A nanobody against a helical site on a phage protein

A tryptophan, with its broad double ring, sits on one of the helices of the phage protein that served as this target. The site around it mixes leucines and aromatic residues with polar and charged side chains, offering a nanobody both greasy surface and hydrogen-bond partners. All the structures and binding effects described here were predicted by computer, and none was measured in a laboratory.

The target sequence: MKPSDDYYYQLDAAYQRKVDWQAGYEIALDEVAMEIDNDLKQGDQTHYHELTEMLCDNDNFWLAIGSGASYEPYRQEAIKKIAKRELHARMNDYDPD

The starting nanobody: EVQLVESGGGLVQPGGSLTLSCAASGFTLSIDLMAWYRQAPGKKRELVAGISPGGRTAYDDSVKGRFTISRDNAKNSVYLQMNSLRAEDTAVYYCARINLNTNPPEDDVWGQGTLVTVSS

Structure prediction before any mutation:
Amino acid sequence: MKPSDDYYYQLDAAYQRKVDWQAGYEIALDEVAMEIDNDLKQGDQTHYHELTEMLCDNDNFWLAIGSGASYEPYRQEAIKKIAKRELHARMNDYDPD
Amino acid sequence: EVQLVESGGGLVQPGGSLTLSCAASGFTLSIDLMAWYRQAPGKKRELVAGISPGGRTAYDDSVKGRFTISRDNAKNSVYLQMNSLRAEDTAVYYCARINLNTNPPEDDVWGQGTLVTVSS
């Protein structure tokens, strides 16, 4: 194997690991977001206060509820932001219990 | 049981002032989004003002600068100070707790309403 060939193999492998990590990250993020949304729909208050503050800081949320339009897109966006923070916290504080 | 009871409505002249009160029972309003809505005859109910748990406020453009929403967690109450009242402010005013756990907000809590009439 030539040195230039070994370099390209290492570079390609590094690129593929990045793509695999990003795909796994997006799946994990979607799962955490779904978990949070389901908990909220069942009345769990763990994230309710933060969700409420995030929505109240969004002018488009206020326009939606004032006009009777759906605010669900803004609610889902806020949930995904909370899920991202939760996922990063789980990754930094590795404790599966 | 969760309840909201509005008070303070009445007849007032244009340019006058009025303070609406909303007393909550059965829940602690410190963690909830609270809002004032109004509904004039033949019109849709519309948002007037809202206040977040952290005290962030928002107002309909038609009342901005004239109305002030506030909360007093010790009294479990929300208030709407209405200044520079106009005839178009005549409506039944409702206090509401907006539940963001779901969409649509089927679990929202509403008061019975208090009538504000602005007439010379």

Residues are numbered sequentially along each chain, without an antibody numbering scheme. Each mutant was built on the running best and compared with it, beginning with the starting nanobody.

The first replacement, N101G, removed a side chain from CDR3, the binder's third binding loop. The asparagine had rested against target L40 and Y48 and hydrogen-bonded to the backbone of L40. Predicted binding was unchanged, and the starting design stayed in place. Glycine kept only the position's backbone hydrogen bond to target R75, which suggests that the asparagine side chain had added little.

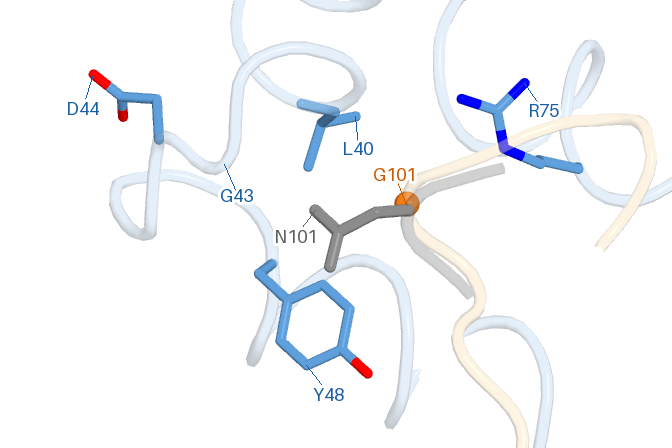
N101G near target L40, Y48 and R75, with the old side chain in gray, the new residue in orange and the target's residues in blue. In every panel, a dashed line is a polar contact in that particular model; the text counts only contacts that most of the models share.

In CDR1, I31F put an aromatic ring in place of an isoleucine that only grazed target Q45, Y48 and H49. The predicted effect was neutral, and the mutant was set aside. The phenylalanine settled against target H49, but this contact was apparently too modest to matter.

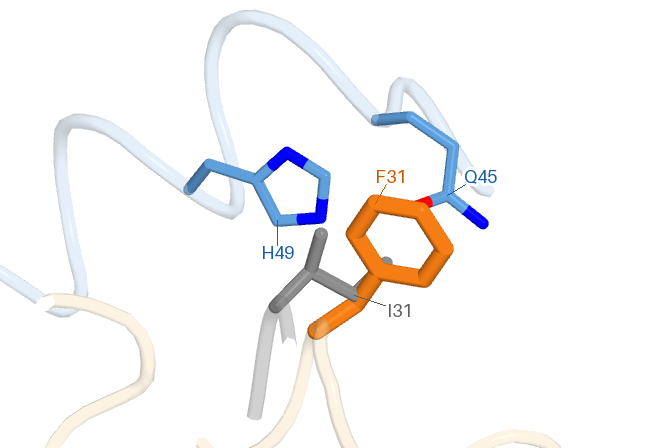
I31F beside target Q45 and H49.

The next mutant combined G54S in CDR2 with L100D in CDR3. The glycine's backbone had bonded to target E53, while the leucine lay among target T52, L55, F61 and Y71 with its backbone bonded to R75. Predicted binding was reduced. Serine added a hydrogen bond to E53 and aspartate made one to T52, but the aspartate did not reach F61 or Y71, and binder N103 let go of target E72. A charge in a largely hydrophobic pocket is a plausible cause, although the two replacements were not separated.

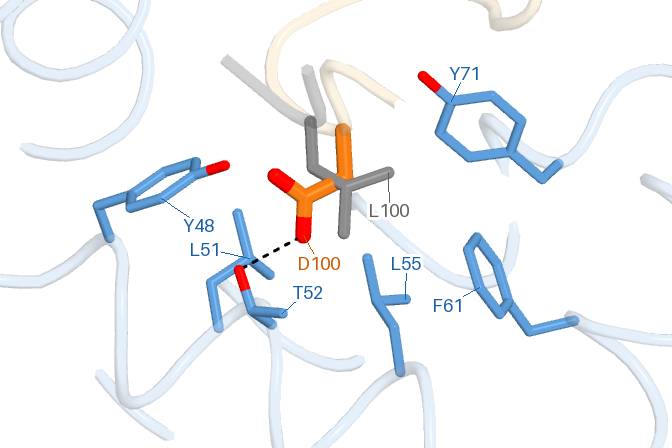
L100D among target T52, L55, F61 and Y71.

L100Y changed that same leucine alone, placing a larger residue in the pocket lined by target L55 and F61. The result was a predicted loss. Tyrosine kept the leucine's partners, added target Y48 and L51, and hydrogen-bonded to target T52. Meanwhile, in the binder's framework, Y37 took over from L47 against target I65 and G66. The ring may have fitted only by shifting the nanobody, so a longer list of contacts need not mean a better fit.

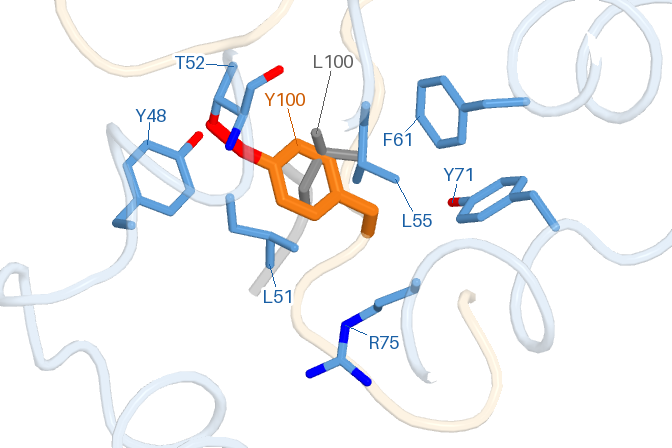
L100Y with target Y48, L51, T52, L55, F61 and Y71.

L33R and S52T came together. Binder L33, in CDR1, had nestled against target C56, F61 and the tryptophan, W62. Binder S52, in CDR2, had touched C56 and hydrogen-bonded to target E53. Predicted binding fell sharply, and the complex could not be modelled reliably enough to read new contacts. A long, charged arginine would seem ill suited to that hydrophobic patch, though threonine's extra methyl group could also have interfered.

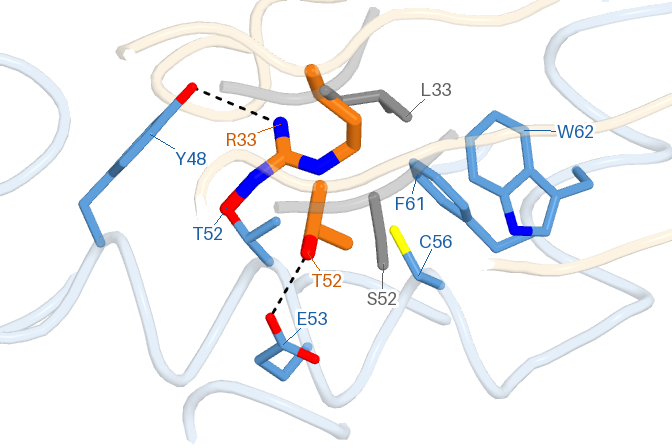
L33R and S52T with target E53, C56, F61 and W62.

Back in CDR3, N103Y replaced an asparagine that touched target Y71 and E72 and hydrogen-bonded to the latter. This left predicted binding about where it was, and the running best stood. Tyrosine retained both neighbors and made its hydrogen bond to target S70, probably an even trade.

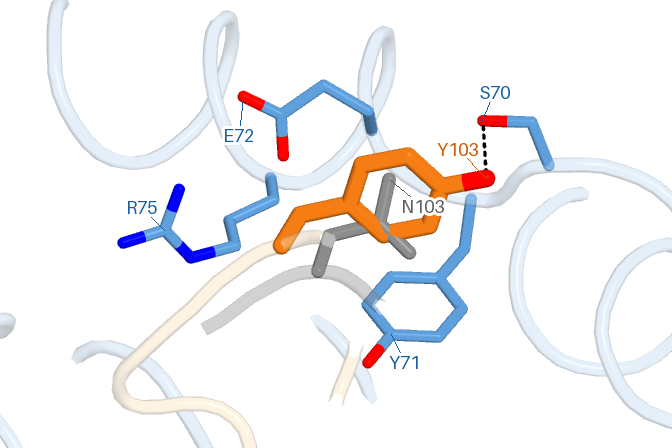
N103Y near target S70, Y71 and E72.

A58M was paired with P104S. The alanine, in CDR2, had touched target W62, whereas the proline, in CDR3, had no lasting contact with the target. Predicted binding improved, and this mutant became the running best. Methionine also lay against W62, the serine found no steady partner, and binder N99 gained a backbone hydrogen bond to target Y71. A long, flexible methionine may cover the tryptophan ring better, or removing proline may have let the loop relax. Either replacement could be responsible.

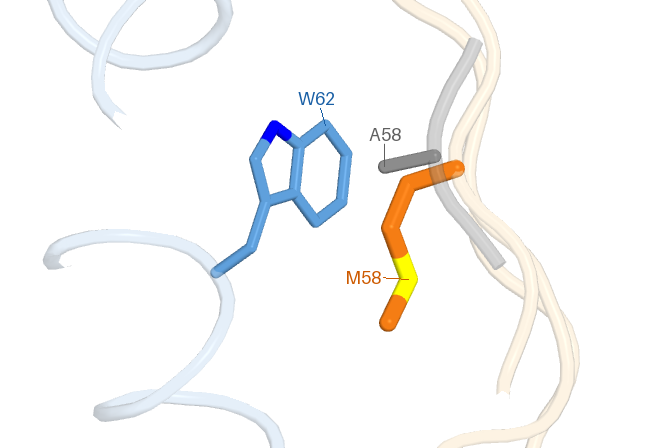
A58M beside target W62.

On that background, L33D and L100G replaced two binder leucines. The first had touched target C56, F61 and W62, and the second target Y48, T52, L55, F61 and Y71. The predicted effect was negative. Aspartate lay against T52 and W62, glycine offered only backbone hydrogen bonds to target Y48 and R75, and framework contacts rearranged. Neither position now reached F61, so lost hydrophobic packing is the likely explanation.

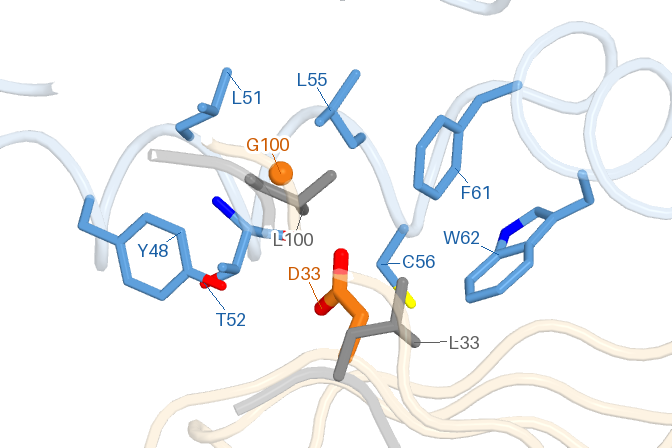
L100G and L33D with target Y48, T52, L55, C56, F61 and W62.

Another mutant joined L33D to I51W, changing both the leucine on target C56, F61 and W62 and a CDR2 isoleucine that merely brushed W62. A large predicted loss followed, with no dependable model of the complex. Charge against the aromatic patch and added bulk in CDR2 could each have contributed.

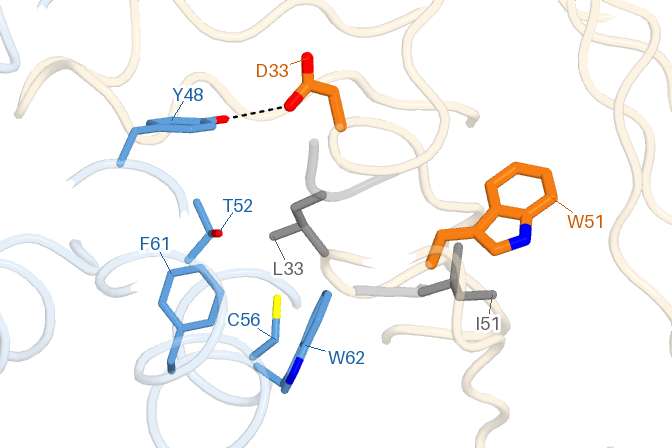
L33D and I51W with target C56, F61 and W62.

N103L exchanged the asparagine, which at this stage touched and hydrogen-bonded to target E72, for a nonpolar residue of similar size. Predicted binding was reduced. Leucine still touched E72 but could not bond to it, and neighboring binder T102 lost contact with target K41. Since tyrosine had been tolerated, this spot beside a glutamate may prefer a side chain with a polar group.

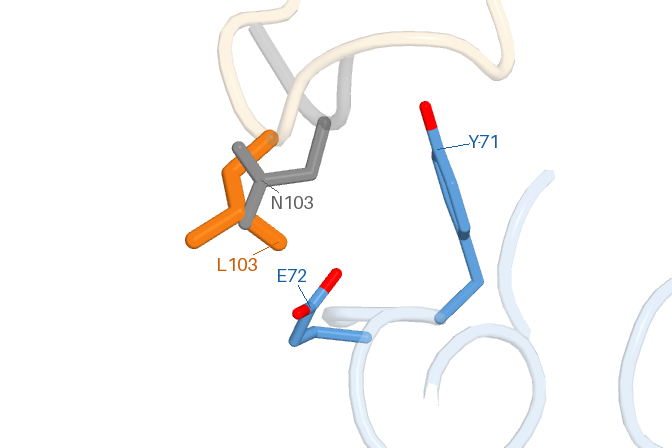
N103L near target Y71 and E72.

Two CDR2 replacements followed, G54N and R56Y. The glycine had bonded through its backbone to target E53. The arginine had lain along target C56 and D57, hydrogen-bonding to the C56 backbone and forming salt bridges with D57 and D59. The predicted effect was strongly negative, and the nanobody's placement became too uncertain to interpret. Removing a positive charge from this acidic stretch is a reasonable suspect, but the asparagine's share is unknown.

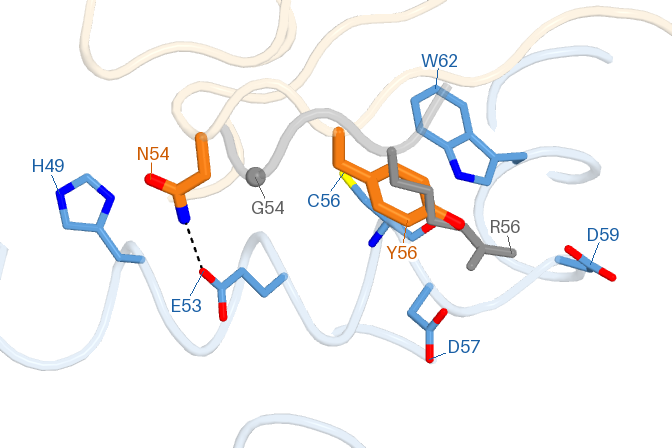
R56Y and G54N with target E53, C56, D57 and D59.

L33T and M58I introduced side chains that branch close to the backbone. Both old residues had touched target W62, and the leucine also met C56 and F61. Predicted binding dropped steeply. Both new residues still reached W62, but threonine missed F61, and binder S52 lost its hydrogen bond to target E53. These shorter, stiffer side chains may have followed the aromatic surface less closely.

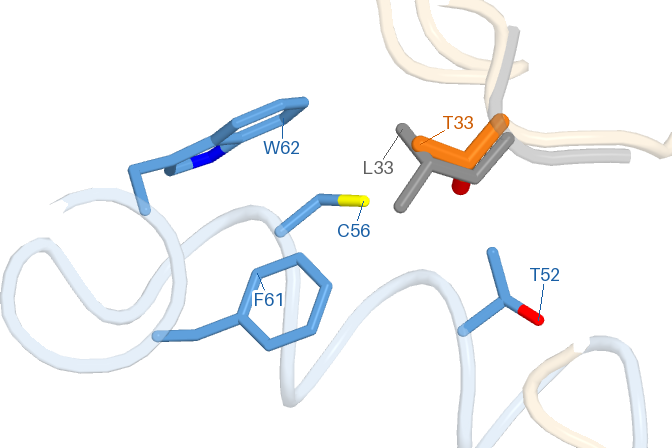
L33T beside target C56, F61 and W62.

S52N, on its own, enlarged the serine that touched target C56 and bonded to E53. It brought a large predicted loss. Asparagine made the same contacts, but binder L33 came away from target C56. That small change hardly explains so large an effect, though it hints that the position has little room to spare.

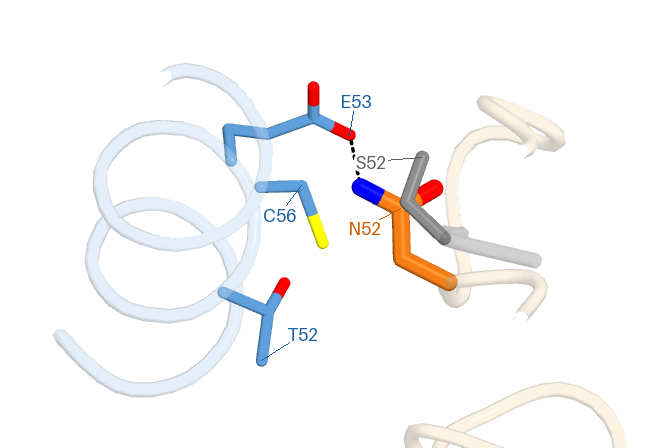
S52N with target T52, E53 and C56.

G50R and G54H gave side chains to two CDR2 glycines, the first just skimming target W62 and the second bonded through its backbone to E53. Predicted binding held level, and the pair was not carried forward. Arginine touched W62, bonded to the backbone of target C56 and formed a salt bridge with D59, while histidine hydrogen-bonded to target H49 and E53. Losses elsewhere may have offset these additions, since binder L47 left target I65 and G66, and binder R56 no longer rested on C56.

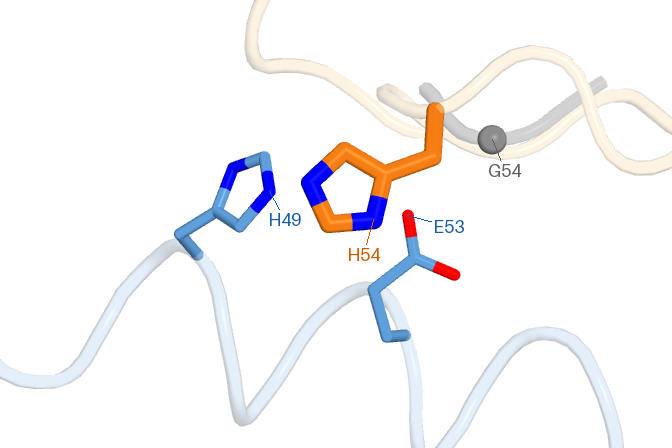
G54H beside target H49 and E53.

N101Y revisited the CDR3 asparagine that lay against target L40 and Y48 and bonded to the L40 backbone. The predicted effect was positive, making this the running best. Tyrosine gave up that bond but spread across target L40, G43, Q45 and Y48, keeping the backbone bond to R75. Binder L100 gained a backbone bond to target Y48, while binder N103 lost its bond to E72. The ring probably covered surface that neither asparagine nor glycine could fill.

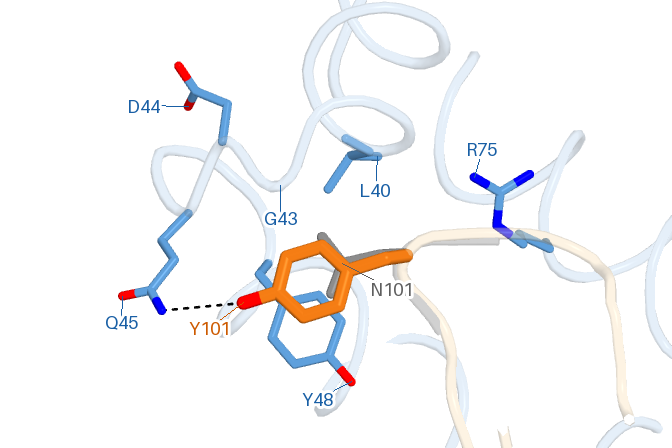
N101Y among target L40, G43, Q45, Y48 and R75.

N103D then put a negative charge on a residue whose remaining contact was with target E72. It produced a predicted gain and was carried forward. The aspartate stayed against E72, bringing like charges close together, which would ordinarily be unfavorable. The result fits a preference for polar side chains here, but the contacts do not explain it.

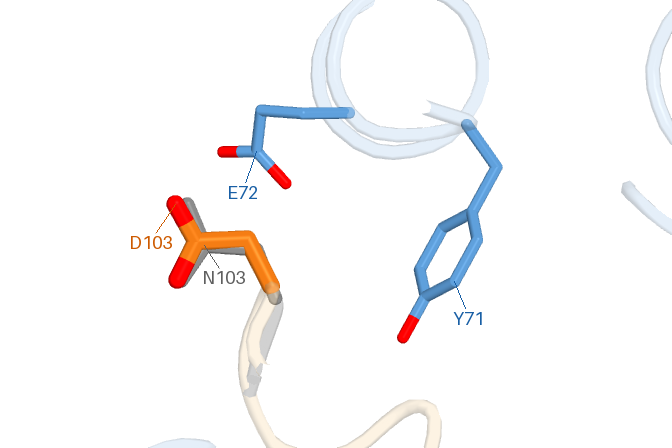
N103D near target Y71 and E72.

L33P was combined with Y101N. The leucine had touched target C56, F61 and W62, while the tyrosine covered target L40, G43, Q45 and Y48 and by now hydrogen-bonded to Q45. Predicted binding was greatly reduced. Proline met target T52 and C56 but neither aromatic ring, and asparagine formed hydrogen bonds with target L40, K41 and Q45 while packing only against Y48. Undoing the tyrosine probably cost something, and proline may have added to that by leaving F61 and W62 or constraining CDR1.

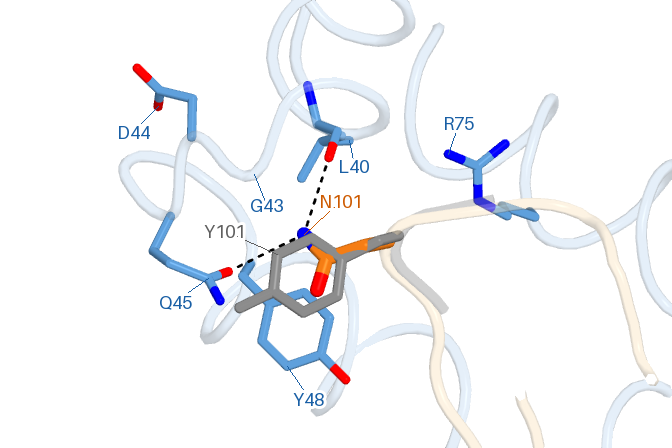
Y101N with target L40, G43, Q45, Y48 and R75.

L29I in CDR1 and D108N in CDR3 altered two residues with no persistent target contact. Predicted binding improved, and the mutant became the running best. Neither new residue touched the target steadily, but binder I31 gained contact with target H49, binder P53 met target E53, and binder I98 formed a backbone bond to target Y48. An indirect adjustment of the loops seems likely, though it cannot be assigned to either replacement.

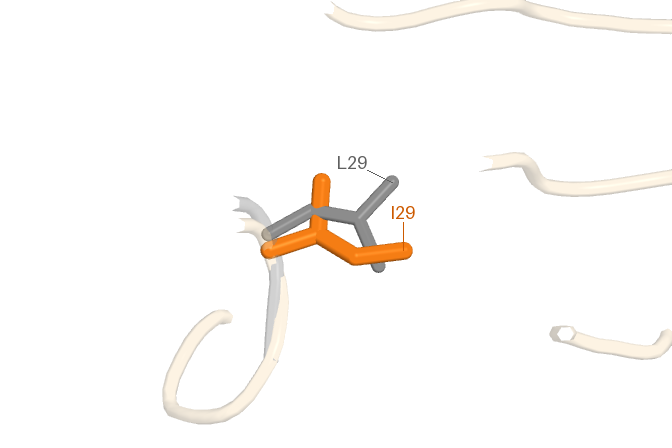
L29I, with no target residue close enough to be drawn.

That mutant was the best overall. It carried L29I, A58M, N101Y, N103D, P104S and D108N, its interface was modelled with confidence, and its predicted binding was far better than that of the starting nanobody.

The final sequence: EVQLVESGGGLVQPGGSLTLSCAASGFTISIDLMAWYRQAPGKKRELVAGISPGGRTMYDDSVKGRFTISRDNAKNSVYLQMNSLRAEDTAVYYCARINLYTDSPEDNVWGQGTLVTVSS

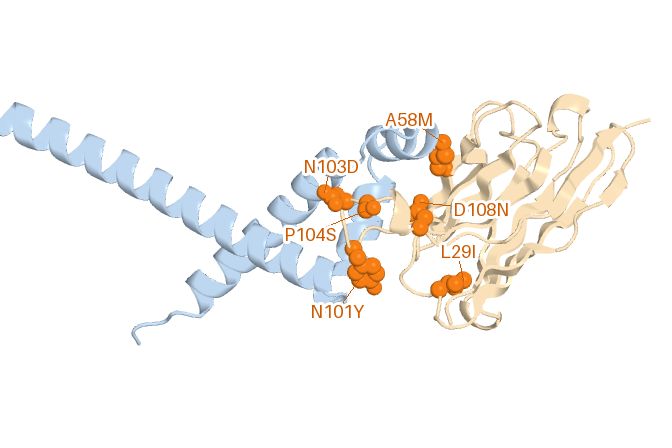
The whole final complex, with the target in pale blue, the binder in pale orange and the side chains that differ from the start as orange spheres.

Against this target, the predictions favor well-fitted hydrophobic side chains at the center of the interface. Binder position 33 suits a leucine against target C56, F61 and W62, although it was only ever changed alongside another residue. Position 100 suits a leucine among target L55, F61 and Y71, and position 101 a tyrosine reaching from target L40 to Y48. Methionine at binder position 58, on W62, was favored in company with serine at 104.

Around that center, the predictions favor a small serine at binder position 52 bonding to target E53, an aspartate at 103, and probably an arginine at 56 facing target D57, with the CDR3 backbone bonded to target Y48, Y71 and R75. They argue against charged or shortened replacements for the two central leucines, tyrosine at 100, asparagine at 52 and leucine at 103. Extra contacts alone did not ensure a predicted gain, particularly when existing packing was lost in exchange.